# Substitutions in a minibinder against a MerR family regulator

The starting design was an 87-residue helical minibinder that rested its third and fourth helices against a bacterial MerR family transcriptional regulator.

Target: MTITEASRRYGLTPDTLRYYERIGLIPRVPRTPSGRRDYDETACGWIELMKCMRAAGVQIEALIEYVRLCREPGDTAAARREILLSQRALLQARVEDMQQALRRLDHKIALCGERKGPA

Starting design: GSAEDLYRAMMDVFDEFEGKVDERILRQIREKIERAYRRTKRENGGASDEEIIKAFVSQFFDELEEIEDEIKDYEFMFRLIDVINRF

Folding the sequences together gives this model.
């Protein structure tokens, strides 16, 4: 698919997609014989992975290193695992904060139910 | 959404990151946003809001390429990018 089609599909401007490629957040996108970017199934898979990991709060620097290691020849499984474990720990801390916030809201909601007057 | 609304939304991100990013880099990025915005307004006076926004974004990324290798605070950059992609 073209960069315009990828832009519409993923809700990212063409300039954003080119920037992601330049900084290594997604691998180099293959080109057609005319030199245009061709977002094939592999390129789309990388965009989807990047969007998913960003939504989970994975740091951009960690994603760039993860992508680099995925593309590097040889066995990088241990290094990739360490990146994911480090990012998982950060995400877990955020989940605990959010759960605490929800518990506070639940208490407020319960108090409103108990203090409703007649009617 | 207008290009002015986008410009203001991008400038609001700077307040969030005051003291968290190298001030020289923040100043350079601010200058590039301002330059891209002024150029876009001058060159696109009859275009639709959508066309003006696209031109502004394109001009900003063109300006940014000059210092792109110096920008290592990706949290700040991606907050700007998130703002851009809402428009």
């Amino acid at each position: 698919m073209t960069i315009t089609e990828a832009s519409r599909r993923y809700g990212l401007t063409p300039d954003t997609l080119r920037y992601y490629e330049r900084i290594g957040l997604i691998p180099r996108v293959p080109r057609t014989p005319s030199g245009r970017r061709d977002y094939d199934e592999t390129a789309c898979g990388w965009i989807e992975l990047m969007k998913c990991m960003r939504a989970a709060g994975v740091q951009i620097e960690a994603l760039i290193e993860y992508v680099r290691l995925c593309r590097e020849p040889g066995d990088t499984a241990a290094a990739r695992r360490e990146i994911l474990l480090s990012q998982r720990a950060l995400l877990q801390a955020r989940v605990e904060d959010m759960q605490q916030a929800l518990r506070r809201l639940d208490h407020k909601i319960a108090l409103c139910g108990e203090r409703k007057g007649p009617a | 959404g207008s290009a002015e609304d986008l410009y203001r939304a991008m400038m609001d991100v700077f307040d969030e990151f005051e003291g968290k990013v190298d001030e020289r880099i923040l100043r350079q990025i601010r200058e590039k946003i301002e330059r891209a915005y002024r150029r876009t307004k001058r060159e696109n006076g009859g275009a639709s809001d959508e066309e003006i926004i696209k031109a502004f974004v394109s001009q900003f990324f063109d300006e940014l390429e000059e210092i792109e290798d110096e920008i290592k605070d990706y949290e700040f950059m991606f907050r700007l990018i998130d703002v851009i992609n809402r428009f």

Helix 3 lay across target D15, Y19 and R22. Helix 4 covered a largely hydrophobic patch around target Y19, Y20, I23 and I60, with polar contacts to target T13, T16 and R54. All structures and binding outcomes here were computed, and none was measured. Residues below belong to the binder unless marked as the target's, and the parent is the best design at that point.

1. In this binder, E65Q, I81L and N85Y were predicted to reduce binding sharply. In the parent, E65 formed a salt bridge with target R22, I81 lay against target T16 and Y19, and N85 hydrogen-bonded to target T13 and T16. The variant could not be placed reliably, leaving the cause unresolved.

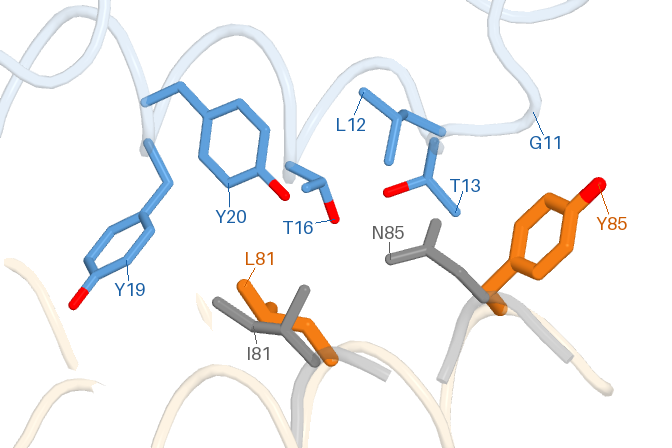
N85Y and I81L near target T13, T16 and Y19, with old side chains gray, new ones orange and target residues blue. Only one of the repeated predictions is pictured each time, with dashes for its possible hydrogen bonds; a bond that most other predictions lack is treated as absent in the text.

2. Carrying D15E and F78G, the binder was expected to attach more firmly, and it became the parent. Position 15, in helix 1, made no lasting contact either way. Glycine gave up most of F78's packing in the hydrophobic patch, but E75 now reached target Q59 and the target I60 backbone, and I81 met target Y20. Removing the ring may have let helix 4 settle better.

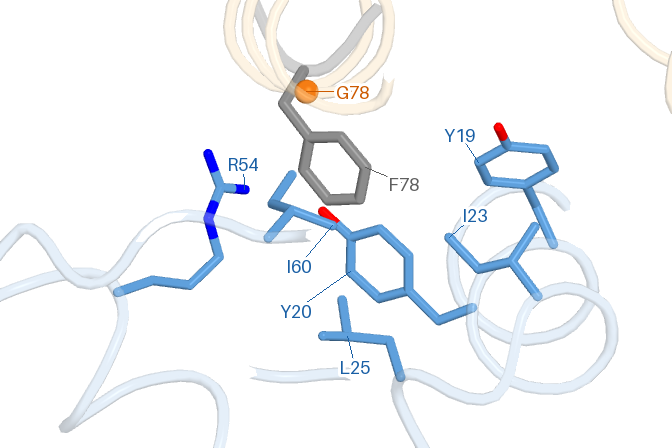
F78G near target Y19, Y20, I23, L25, R54 and I60.

3. The V57Y and I81Q substitutions seemed to hurt predicted binding badly. V57 had touched target D15, and I81 had sat against target T16, Y19 and Y20. No dependable pose emerged, though a polar amide may suit that aromatic surface poorly.

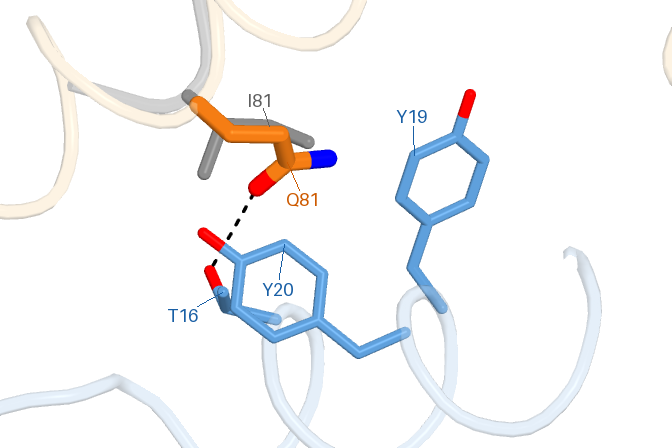
I81Q near target T16, Y19 and Y20.

4. After S58K and I81Y, modelled binding moved far below the parent's. K58 lost serine's glancing contact with target D15, and Y81 no longer reached target Y20. Although D69 and E75 gained salt bridges, V57 left target D15 and F61 left target Y19, suggesting that added bulk shifted the binder.

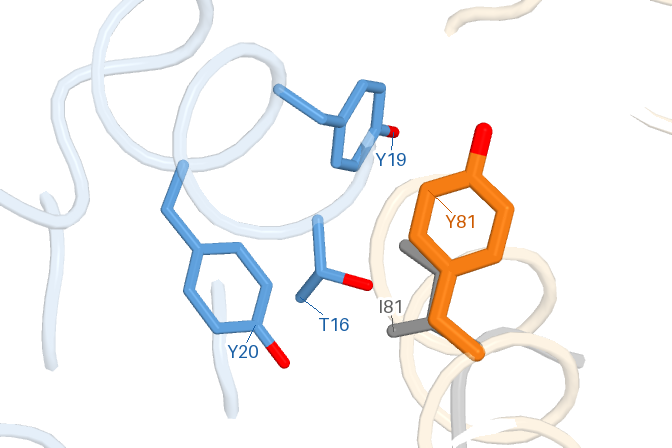
I81Y near target T16, Y19 and Y20.

5. With F61R and Y74F, predicted binding went down steeply. Arginine put a charge where F61 had packed against target D15 and Y19, while F74 removed a hydroxyl beside target I23, I60, E61 and I64. The pose was uncertain, and the two effects could not be separated.

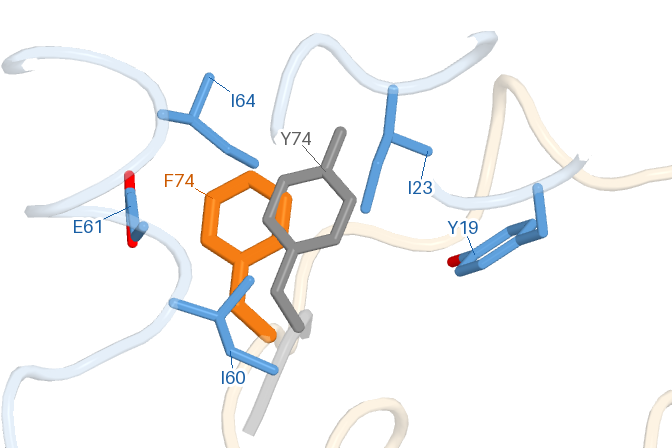
Y74F overlaid on the parent's pose, near target I23, I60, E61 and I64.

6. When the binder took on E75R and I81V, its predicted engagement was severely impaired. R75 lost glutamate's hydrogen bond to the target I60 backbone and only grazed target E61, while the shorter V81 lost target T16. Arginine cannot replace a carboxylate as a hydrogen-bond acceptor, which may have contributed.

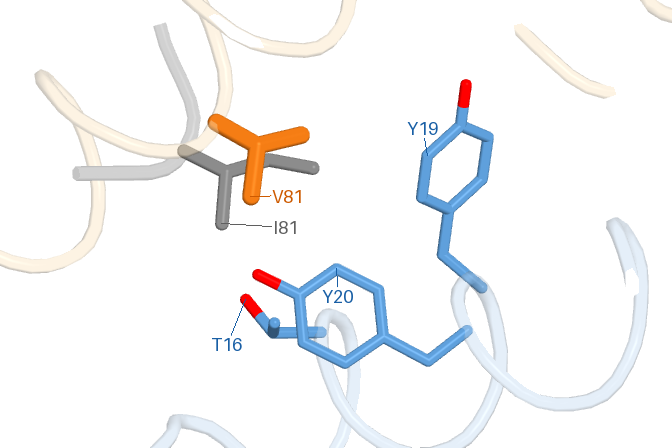
I81V near target T16, Y19 and Y20.

7. In this binder, Y74F and E75D reduced computed binding. F74 kept the tyrosine's packing partners, whereas D75 lost the bond to the target I60 backbone and scarcely reached target Q59. The likelier cause was that aspartate, despite keeping the charge, was too short.

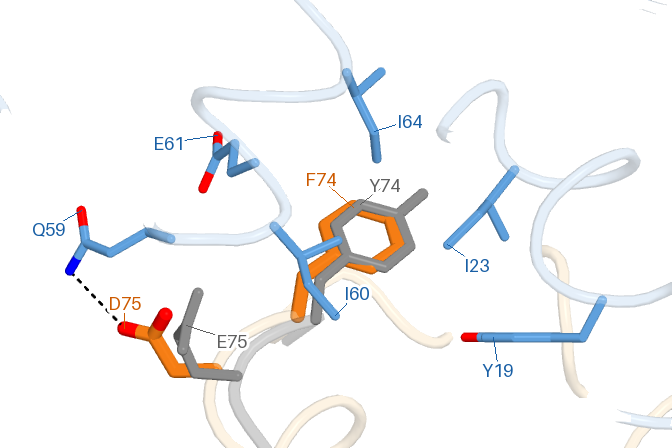
Y74F and E75D near target I23, Q59, I60, E61 and I64.

8. Carrying E65M, E68D and N85D, the binder was expected to attach far less firmly. M65 picked up target R22, and D85 added a hydrogen bond to target T13. However, D68 lost both the salt bridge to target R22 and the packing against target Y19, which may have outweighed the gains.

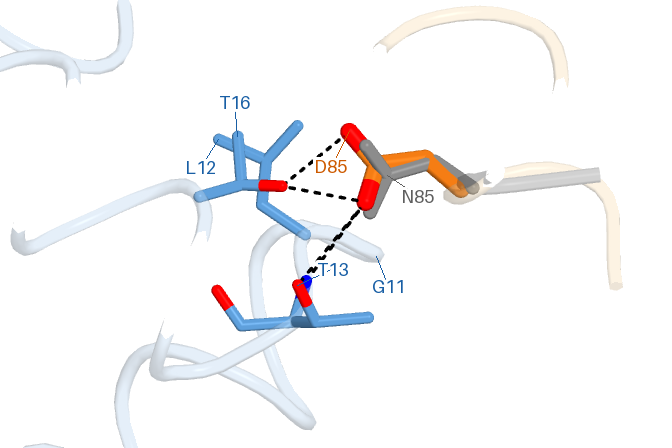
N85D near target G11, L12, T13 and T16.

9. The F61Q, E68P and Y74M substitutions seemed to hurt greatly in the model. They removed two aromatic rings from the interface and the carboxylate paired with target R22. Proline may also have distorted helix 3, but there was no trustworthy pose to check.

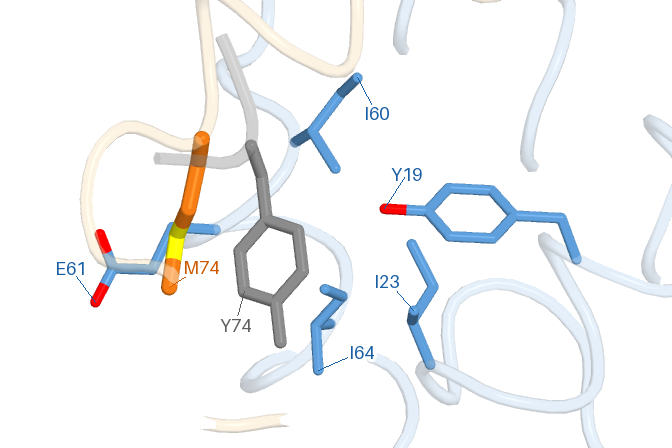
Y74M overlaid on the parent's pose, near target I23, I60, E61 and I64.

10. After F61L and E75W, modelled binding moved sharply downward. Leucine replaced the ring that had met target Y19, and tryptophan replaced the acid bonded to the target I60 backbone. Either loss could explain why the variant found no convincing placement.

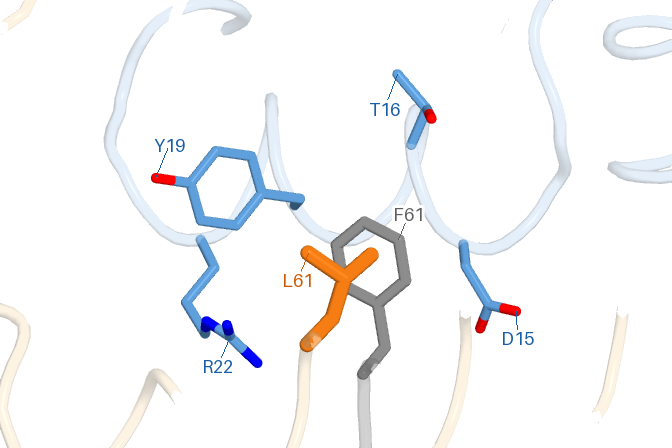
F61L near target D15, T16, Y19 and R22.

11. With L64F and R86S, predicted binding went up, and both were carried forward. L64 had made no stable contact, but F64 reached target Y19, while V57 slipped off target D15. Position 86 stayed out of contact, so the added aromatic packing was the more plausible cause, though it was not tested alone.

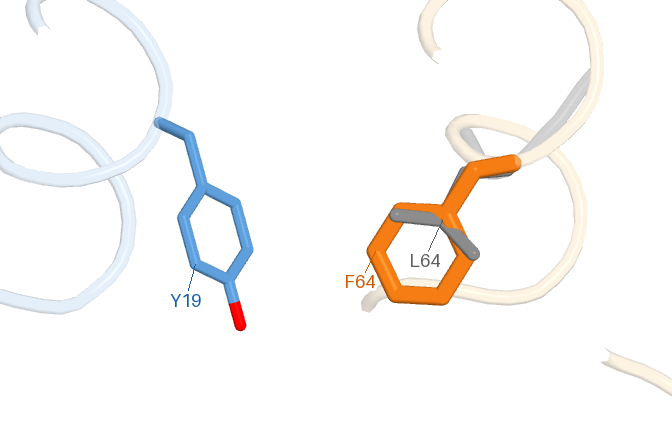
L64F beside target Y19.

12. When the binder took on E65W and D82Y, its expected engagement was greatly impaired. E65 had no persistent contact in this parent, but D82 had formed a salt bridge with target R54. Losing that pairing may have mattered, although the variant's placement was too uncertain to tell.

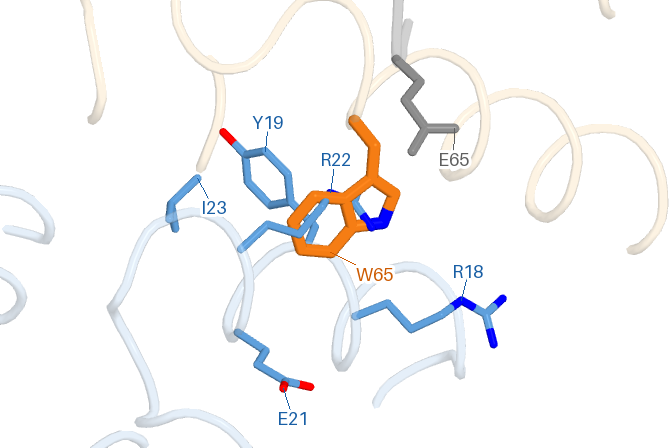
E65W overlaid on the parent's pose, near target R18, Y19 and R22.

13. In this binder, F64N, E65L and E75D strongly reduced predicted binding. N64 gave up the packing against target Y19, and L65 only brushed target Y19 and R22. D75 again failed to bond to the target I60 backbone, consistent with a need for glutamate's length.

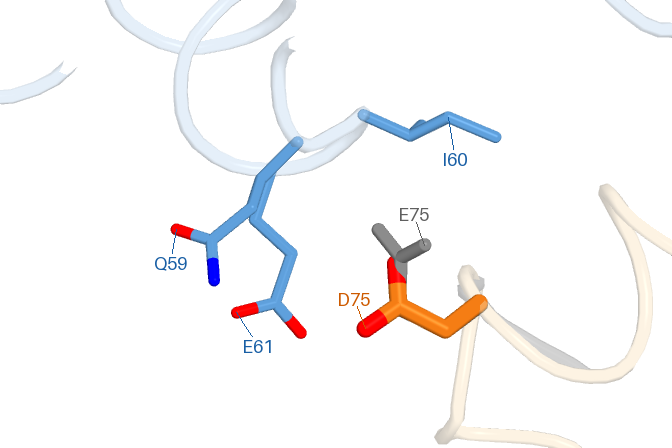
E75D near target Q59, I60 and E61.

14. Carrying E68L and I81Y, the binder was predicted to attach much less firmly. L68 still touched target Y19 and R22 but could not form a salt bridge, and a new one from D69 apparently did not compensate. Y81 lost target Y20, and both F61 and F64 left target Y19. As in variant 4, the tyrosine may have crowded helix 3 away.

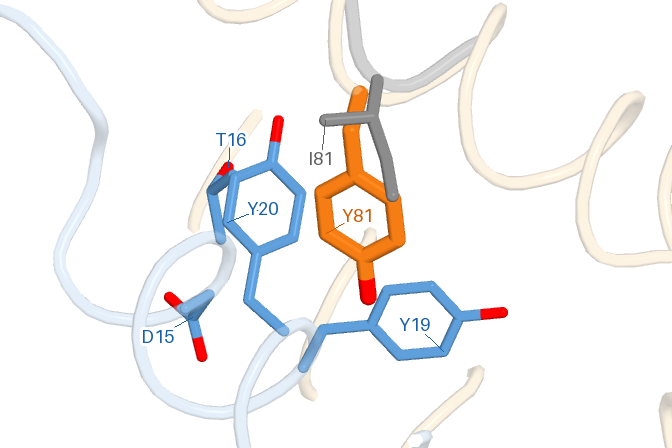
I81Y near target D15, T16, Y19 and Y20.

15. The Q59N, I81A and N85D substitutions seemed to help predicted binding, and this variant became the parent. Position 59 stayed off the interface. A81 touched only target Y20, but M77 now met target Y19, E75 packed against target I60 and V57 regained target D15, as though the smaller residue allowed closer seating. D85 kept asparagine's hydrogen bonds and added one to target T13. It had done the same in variant 8, so that bond did not guarantee a gain.

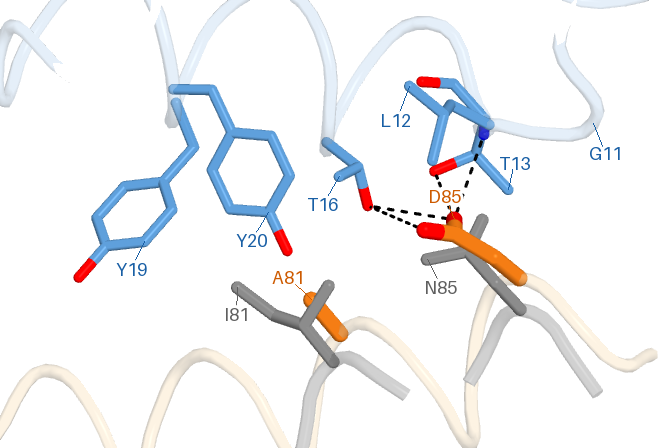
N85D and I81A near target L12, T13, T16, Y19 and Y20.

16. After F61H and G78Y, modelled binding fell far below the parent's. Histidine offered target Y19 a more polar ring, and tyrosine restored bulk where glycine had only skimmed target Y20, R54 and I60. Crowding was plausible, but no reliable pose showed it.

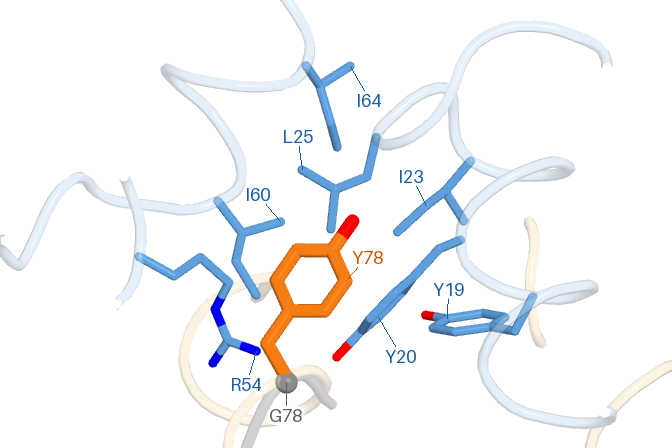
G78Y overlaid on the parent's pose, near target Y20, I23, R54 and I60.

17. With S58N and E75K, computed binding went down heavily. S58 had been marginal against target D15, whereas E75 had held target Q59 and I60. The charge reversal was therefore the stronger suspect, though the complex could not be modelled with confidence.

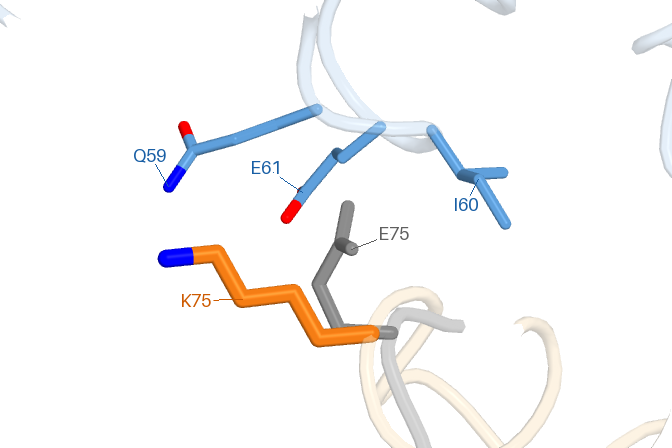
E75K overlaid on the parent's pose, near target Q59, I60 and E61.

18. When the binder took on E68A and A81E, its predicted engagement was badly impaired. A68 removed the salt-bridge partner of target R22, and E81 put a larger, charged group where alanine had met target Y20. Both could have been costly, and no clear pose remained.

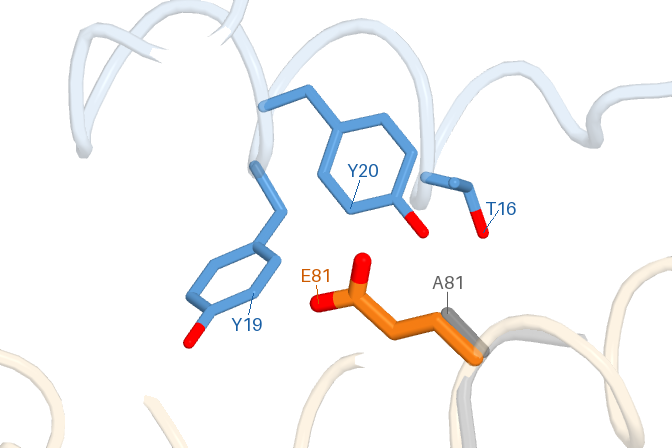
A81E overlaid on the parent's pose, near target T16, Y19 and Y20.

19. In this binder, V57A and D82N were predicted to reduce binding greatly. Alanine shortened the side chain that had touched target D15, and asparagine neutralized the partner of target R54. The pose was unresolved, but together with variant 12 this suggested that the charge at 82 mattered.

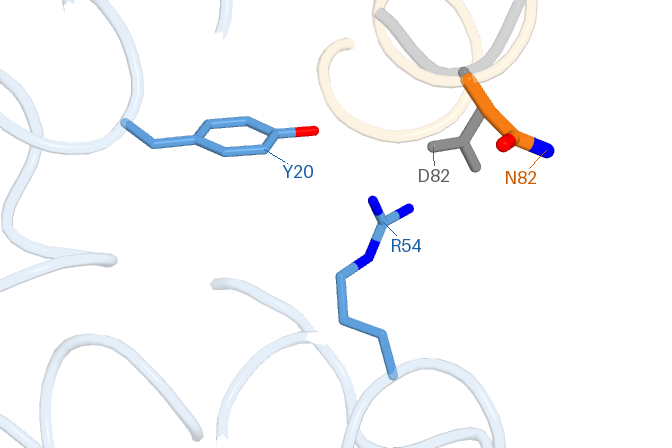
D82N overlaid on the parent's pose, near target Y20 and R54.

The best design was variant 15, which carried D15E, Q59N, L64F, F78G, I81A, N85D and R86S. It was predicted to bind far better than the start, with a confidently modelled interface.

Final design: GSAEDLYRAMMDVFEEFEGKVDERILRQIREKIERAYRRTKRENGGASDEEIIKAFVSNFFDEFEEIEDEIKDYEFMGRLADVIDSF

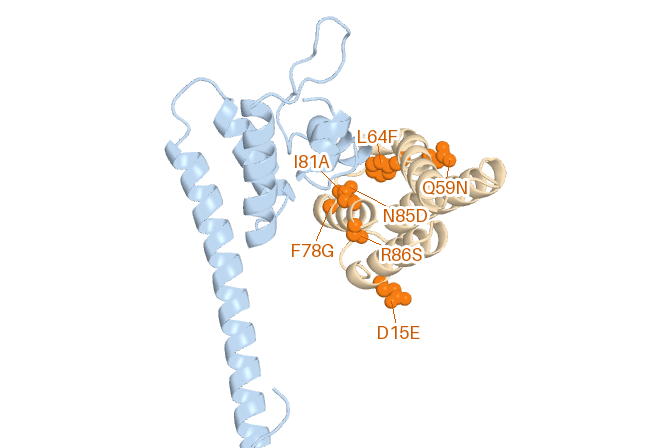
The final complex, with the target pale blue, the binder pale orange and side chains that differ from the start as orange spheres.

The predictions favored a hydrophobic center bordered by acidic side chains, although every variant combined substitutions, so each positional preference is an inference. In the center, F61, F64 and M77 gathered around target Y19, and Y74 covered target I23, I60 and I64. Nearby, V57 rested against target D15. Very small residues were preferred at 78 and 81, where glycine and alanine made fewer contacts themselves while their neighbors made more.

At the border, the predictions favored glutamate at 68 for target R22 and at 75 for the target I60 backbone. They favored aspartate at 82 for target R54 and at 85 for target T13 and T16. They argued against shortening either glutamate, neutralizing or reversing the charges at 68, 75 and 82, replacing the phenylalanines at 61 and 64, restoring a ring at 78, and placing bulky or polar side chains at 81.